Biochemist: The target is a HigA family addiction module antidote protein from Dyella: MQLDNTAPLRDPGVVLRDDYLRPLAWSTRDLAQSSGVPAWLLRRIMKGAPLHAEEAFRLGVALRTSPFYWLALQARYDLWRFECELAQD

The starting binder is a nanobody: QVQLQESGGGLEQPGGSLRLSCATSGVISSINFIGWYRQAPGKQRELVATFIGPTKILYADFVEGRFTISRDNAKNTVYLQMNGLRPEDTAVYYCHATRTGSGFEPPNHYWGQGTQVTVSS

In silico complex, binder last:
């Protein structure tokens, strides 16, 4: 069975930036204001820091997604990374 | 699947007022964001004001209380009342809507054709 690791999976920060903020033309401050997540934490998440349940909930409310959407993106990314590590071994 | 048509643009003097309208049609029950953007020549499109869900509103900082977004759900119409117009408000104004994507798919974005607002100095 071949693992398909050739297409990079996007972490939640990349999804937040490229699928939400950029198309919506929202600044990080706009999202911080609407979600209640501090701007410094949003910037860290967009640089690849993991997000957790509180951010997932607040982002879900502000962006009209399920909070499970953001947690699933994080989990999917973490599993993909681990699979890439296994393929290198 | 969502059609957006703007109207109400035009030429105005500084300090004047305009009211933009955006008629929506098609499948509108799942629209999560609906509002207004603008784009001046040579500049990036930027948020002006948007509804988030049924009642929450986000305004861009440059609005400074001069513009008010509102909606008439019976007419499926969103409005932008623009008061205190300045020359820097000169731009094409676009109606914008999003619909939630399925699963992990990104949201679907819909744009109108735009309506020109010109504020002479």
């Amino acid at each position: 069975m071949q693992l398909d690791n050739t297409a990079p999976l996007r972490d939640p920060g990349v999804v937040l930036r490229d699928d939400y903020l950029r198309p919506l033309a929202w600044s990080t401050r706009d999202l911080a204001q609407s979600s209640g997540v501090p701007a410094w934490l949003l910037r860290r998440i967009m640089k690849g820091a993991p997000l957790h349940a509180e951010e997932a909930f607040r982002l879900g409310v502000a962006l009209r997604t399920s909070p499970f959407y953001w947690l699933a993106l994080q989990a999917r990314y973490d599993l993909w990374r681990f699979e890439c590590e296994l393929a290198q071994d | 699947q969502v059609q957006l048509q703007e109207s109400g643009g035009g030429l105005e003097q500084p300090g004047g007022s305009l009211r933009l309208s955006c008629a929506t049609s098609g499948v509108i029950s799942s629209i999560n964001f609906i509002g207004w953007y603008r784009q001046a020549p040579g500049k990036q499109r930027e948020l002006v004001a948007t509804f988030i869900g049924p009642t929450k509103i986000l305004y861009a900082d440059f609005v400074e209380g001069r513009f008010t977004i509102s909606r008439d759900n019976a007419k499926n119409t969103v409005y932008l009342q623009m008061n205190g117009l300045r020359p820097e408000d000169t731009a094409v104004y676009y109606c914008h809507a999003t619909r939630t994507g399925s699963g992990f798919e990104p949201p679907n974005h819909y744009w109108g054709q735009g309506t020109q607002v010109t504020v002479s100095s």

Where do they meet?

Structural biologist: At a mostly helical site. The structures and binding effects here are all computed, with nothing measured. Numbering is sequential along each chain.

The nanobody's Phe33 rests against target Leu24, Trp26, Leu63 and Arg64, and its CDR2 loop also reaches that tryptophan. Its CDR3 covers target Asp19, Tyr20, Pro23 and Leu24, plus the helix bearing Tyr69. From the framework, Tyr37 hydrogen-bonds to the target's Leu24 backbone, and Asp61 forms a salt bridge with target Arg29.

Biochemist: Call the best nanobody so far the baseline. Does alanine in place of Pro106, in CDR3, at least equal it?

Structural biologist: Yes, it is predicted to match it, so proline stays. Either residue lies against target Asp19, suggesting that this contact doesn't need the proline ring.

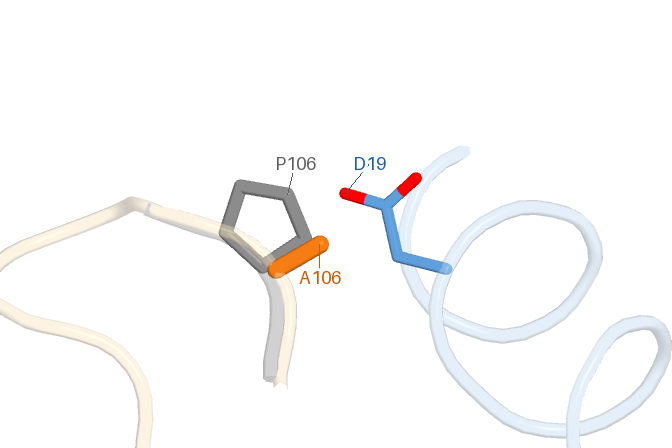
Alanine (orange) in place of Pro106 (gray), with target Asp19 (blue). Only one of the repeated predictions is pictured each time, with dashes for its possible hydrogen bonds; only those that persist from model to model count as bonds in the text.

Biochemist: Would phenylalanine in place of neighboring Pro107 bind more weakly or more strongly?

Structural biologist: More strongly, by prediction, and it enters the baseline. Both residues contact target Tyr20, but phenylalanine probably offers that aromatic ring a broader nonpolar surface.

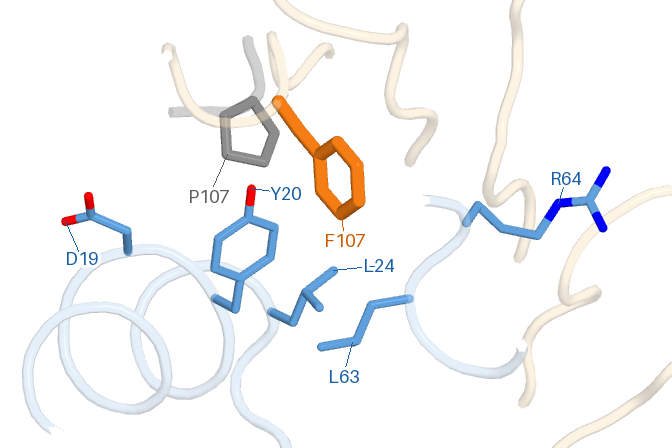
Phenylalanine in place of Pro107, with target Asp19, Tyr20, Leu24, Leu63 and Arg64.

Biochemist: Would serine in place of Asn32, in CDR1, raise or lower binding?

Structural biologist: Neither is expected, and the baseline stands. Serine meets target Arg64 as asparagine does, so either small polar side chain seems adequate.

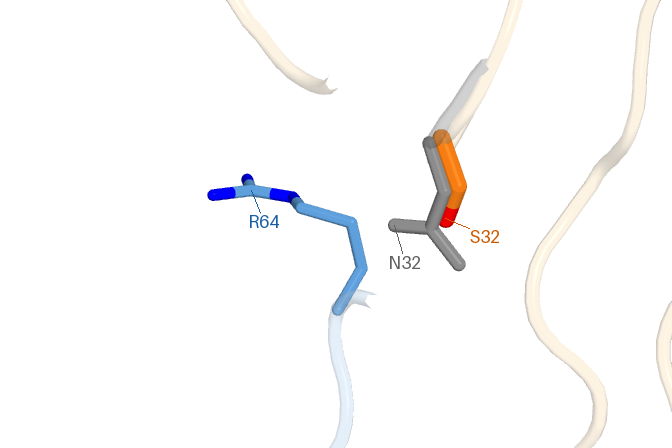
Serine in place of Asn32, with target Arg64.

Biochemist: Does tyrosine in place of Phe33, also in CDR1, clear the bar?

Structural biologist: No, its predicted binding falls far short. Phenylalanine sits among target Leu24, Trp26, Leu63 and Arg64, while the variant has no reliable placement. I infer that this largely greasy patch cannot accommodate an added hydroxyl, which needs room and a hydrogen-bond partner.

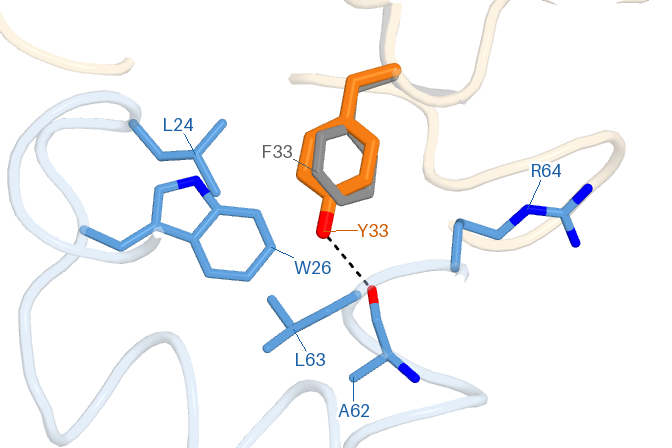
Tyrosine in place of Phe33, with target Leu24, Trp26, Leu63 and Arg64.

Biochemist: Is binding weaker or stronger with leucine in place of Phe104, in CDR3?

Structural biologist: Weaker, the predictions say, so phenylalanine stays. Its ring touches target Tyr69, Ala72 and Leu73. Leucine loses the alanine contact but keeps the others, and its backbone gains a hydrogen bond to the tyrosine. That apparently doesn't make up for losing a broad aromatic face.

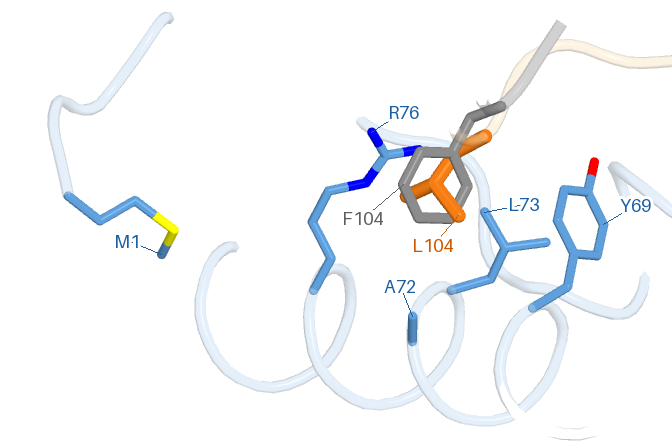
Leucine in place of Phe104, with target Tyr69, Ala72, Leu73 and Arg76.

Biochemist: This step pairs aspartate in place of Asn32 with phenylalanine in place of Ile52, in CDR2. Does binding rise or fall?

Structural biologist: It is predicted to fall sharply, and neither is kept. In the baseline, the asparagine touches target Arg64, and the isoleucine touches target Trp26 and Arg64. The variant's position is too uncertain to read contacts from. A bulkier ring might crowd the site, but I can't separate its effect from the new charge's.

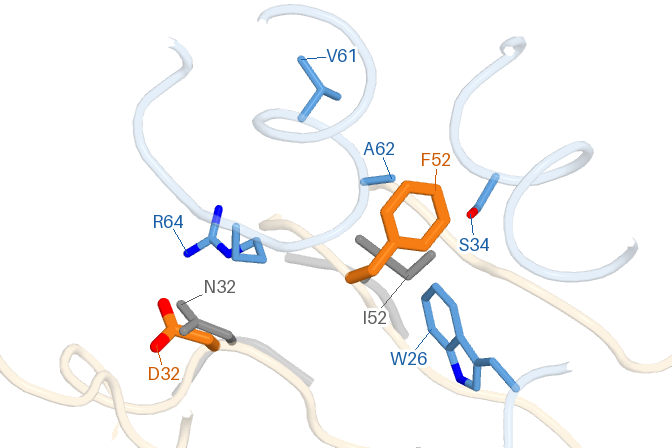
Aspartate in place of Asn32 and phenylalanine in place of Ile52, with target Trp26, Ser34 and Arg64.

Biochemist: Does glutamate in place of His109, in CDR3, hold up against the baseline?

Structural biologist: No, it is computed to be far worse. Histidine lies against target Pro23 and Leu24, and no dependable complex emerges with glutamate. Those nonpolar neighbors would presumably give a carboxylate nothing in return for shedding water.

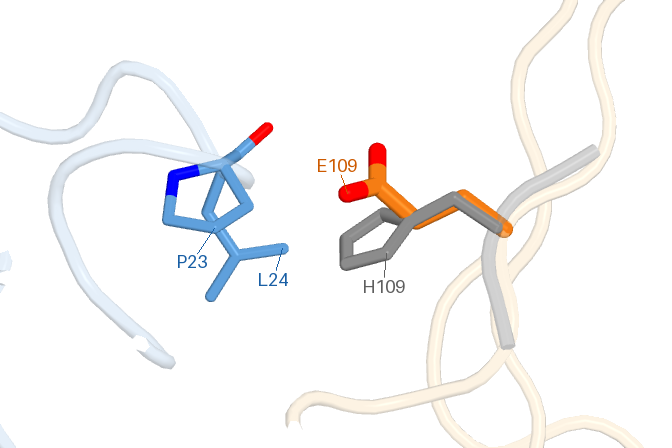
Glutamate in place of His109, overlaid on the earlier design's pose, with target Pro23 and Leu24.

Biochemist: And glutamate in place of Phe33: weaker or stronger?

Structural biologist: Much weaker, by prediction, with no convincing bound arrangement. It trades the ring that meets target Leu24, Trp26 and Leu63 for a charge. Even with target Arg64 nearby, this patch seems to disfavor polar groups, as tyrosine also suggests.

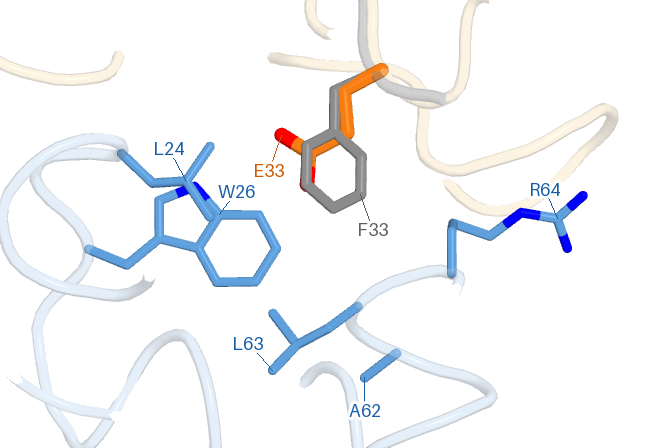
Glutamate in place of Phe33, overlaid on the earlier design's pose, with target Leu24, Trp26, Leu63 and Arg64.

Biochemist: Would aspartate in place of Thr50, in CDR2, together with glutamine in place of His109, raise or lower binding?

Structural biologist: A large drop is expected, so both are dropped. The threonine only grazes target Trp26, while the histidine covers target Pro23 and Leu24. The variant can't be placed with confidence. Charge beside the tryptophan, loss of the histidine ring, or both could be responsible.

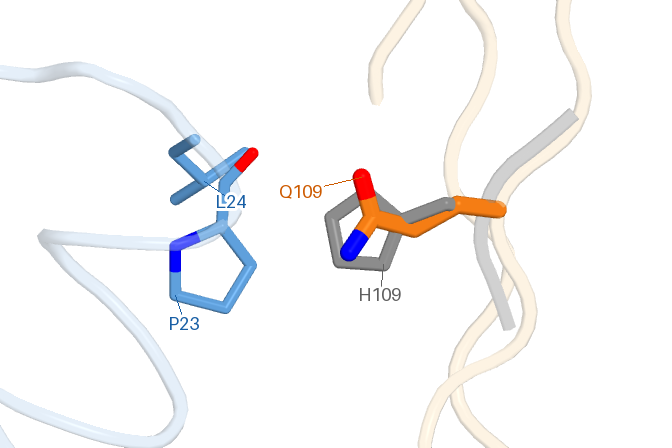
Glutamine in place of His109, overlaid on the earlier design's pose, with target Pro23 and Leu24.

Biochemist: Is valine in place of Phe107 at least as good as the baseline?

Structural biologist: No, it is predicted to fall well below it, leaving no trustworthy picture of the complex. Valine may lack the reach of phenylalanine toward target Tyr20. Size can't be everything, since proline makes that contact too, perhaps by constraining the loop in a way valine cannot.

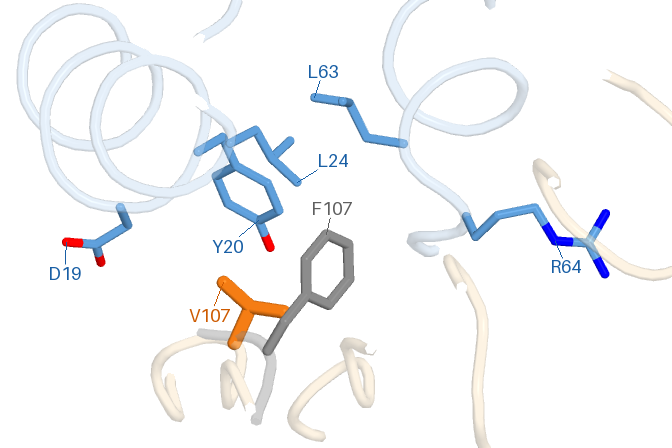
Valine in place of Phe107, with target Tyr20, Leu24, Leu63 and Arg64.

Biochemist: Would arginine in place of Asn32 weaken or strengthen binding?

Structural biologist: Weaken it, according to the predictions, so asparagine remains. Arginine still touches target Arg64, but brings positive charges together, and repulsion is a plausible cause. Nearby, binder Phe33 loses target Leu63, binder Ile52 trades target Arg64 for Ser34, and binder Lys56 loses its hydrogen bond to that serine's backbone. Binder Phe107 gains target Leu24, apparently without compensating.

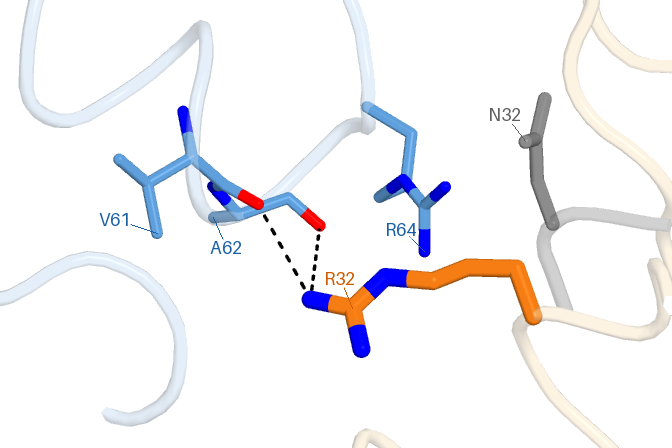
Arginine in place of Asn32, with target Val61, Ala62 and Arg64.

Biochemist: Does phenylalanine in place of Leu58, in CDR2, raise or lower binding?

Structural biologist: It greatly lowers modelled binding and isn't kept. Leucine fits against target Trp26 and Gln33, whereas the variant finds no clear seat. Both side chains are hydrophobic, so I suspect the ring's size or shape.

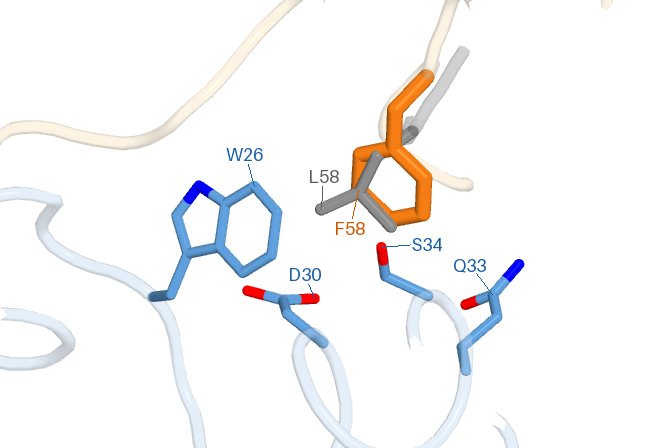
Phenylalanine in place of Leu58, with target Trp26, Asp30, Gln33 and Ser34.

Biochemist: Take isoleucine in place of Gly101 and tryptophan in place of Phe104, both in CDR3. Does that step clear the bar?

Structural biologist: Yes, it is predicted to surpass the baseline, and both carry forward. Phenylalanine touches target Tyr69, Ala72 and Leu73, while tryptophan lies against target Ser66, Phe68 and Tyr69. The binder's backbone gains hydrogen bonds, from Gly103 to the target's Ser66 backbone and from Glu105 to target Tyr20, and binder Phe107 reaches target Leu24.

The larger ring may reseat the loop. Neither residue at 101 makes a lasting contact, but replacing glycine could stiffen the loop, so the credit belongs to the pair.

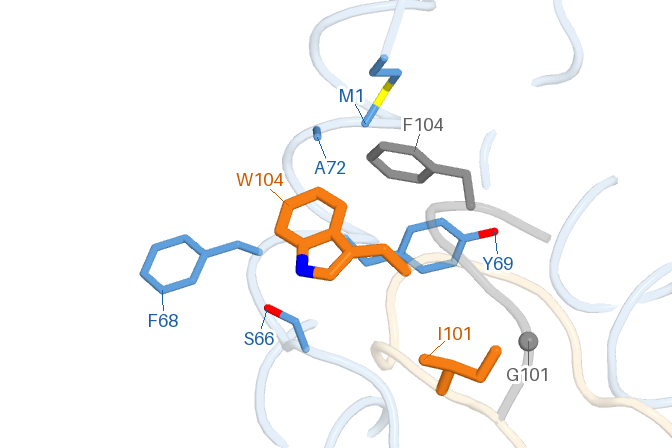
Isoleucine in place of Gly101 and tryptophan in place of Phe104, the old binder overlaid on the new pose, with target Ser66, Phe68, Tyr69 and Ala72.

Biochemist: On this baseline, is serine in place of Asn32 weaker or stronger?

Structural biologist: Roughly equal in predicted binding, so asparagine stays. Once again, both lean on target Arg64.

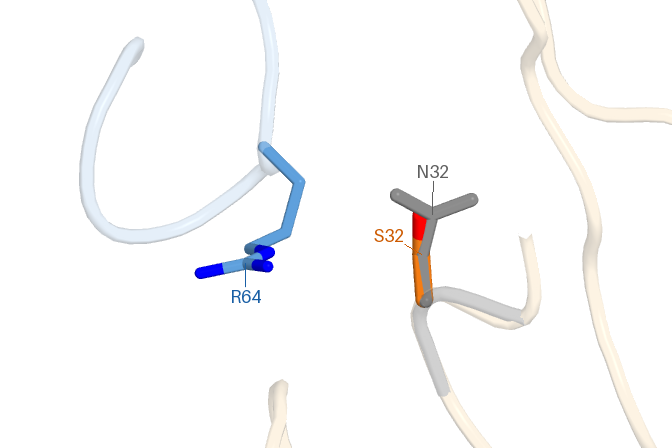
Serine in place of Asn32, beside target Arg64.

Biochemist: Would threonine in place of Ile28, in CDR1, raise or lower binding?

Structural biologist: It is expected to raise it, and joins the baseline. Neither residue stays in touch with the target, so direct contacts don't explain the gain. Elsewhere, binder Ile52 gains target Ser34 and swaps its packing against target Arg64 for a backbone hydrogen bond, while binder Pro106 gains target Tyr20. Binder Phe33 and Lys56 stop packing against target Leu63 and Ser34, respectively. An indirect adjustment of the loops is possible.

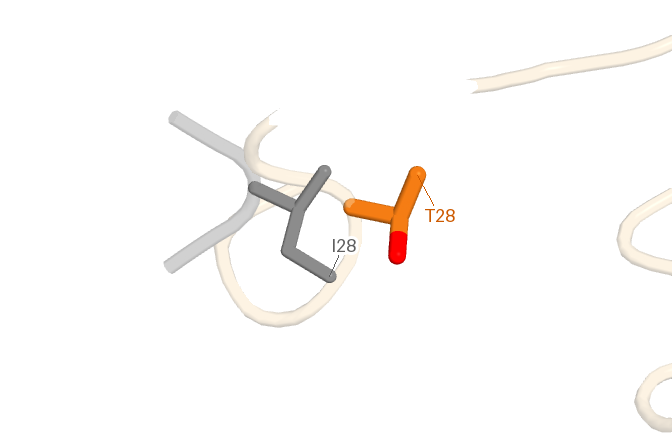
Threonine in place of Ile28, with no target residue near enough to draw.

Biochemist: Does serine in place of Asn32, with glutamine in place of Asn108 in CDR3, at least match that?

Structural biologist: No, predicted binding falls short, and neither is kept. Binder position 32 still meets target Arg64, and 108 has no persistent contact either way. Binder Phe33 regains target Leu63, but binder Ile52 loses target Ser34 and its hydrogen bond to target Arg64, and binder Phe107 parts from that arginine. Serine's earlier neutrality casts suspicion on glutamine, though neither is tested alone on this baseline.

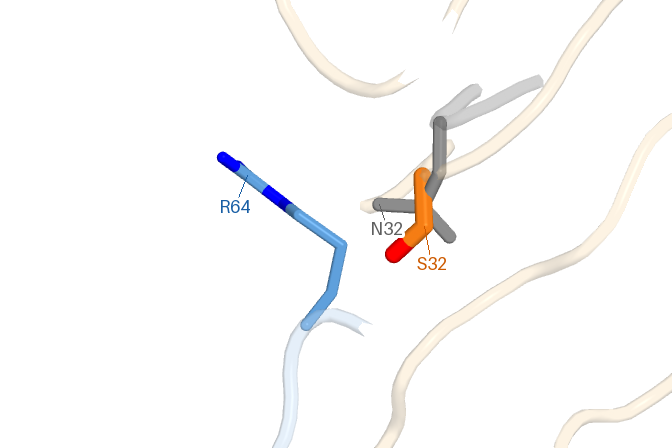
Serine in place of Asn32, shown with target Arg64.

Biochemist: Which design comes out best overall?

Structural biologist: This one: QVQLQESGGGLEQPGGSLRLSCATSGVTSSINFIGWYRQAPGKQRELVATFIGPTKILYADFVEGRFTISRDNAKNTVYLQMNGLRPEDTAVYYCHATRTISGWEPFNHYWGQGTQVTVSS

It carries threonine in place of Ile28, isoleucine in place of Gly101, tryptophan in place of Phe104 and phenylalanine in place of Pro107. It is predicted to bind far better than the start, with a confidently modelled interface.

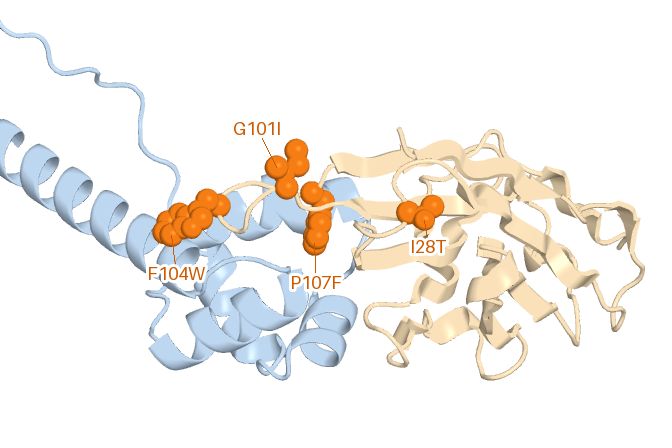
The final complex, with the target pale blue, the binder pale orange and the substituted side chains as orange spheres.

Biochemist: So what does this target want from a binder?

Structural biologist: The predictions favor rings against its nonpolar surfaces: binder Phe33 on target Leu24 and Trp26, binder Phe107 on target Tyr20, Leu24, Leu63 and Arg64, and binder His109 on target Pro23 and Leu24. Near target Tyr69, they favor a large aromatic at binder position 104, best as tryptophan paired with Ile101.

Around target Trp26, the favored binder keeps aliphatic Leu58 and Ile52. It also retains polar links from its Tyr37, Lys56 and Asp61, though no step tests those. Its Thr28 seems to help indirectly, while serine alone at 32 or alanine at 106 is tolerated where tried.

On the binder, the predictions argue against a hydroxyl or negative charge at 33, glutamate at 109, positive charge at 32, a bulky ring at 58, and smaller branched side chains replacing the aromatics at 104 and 107.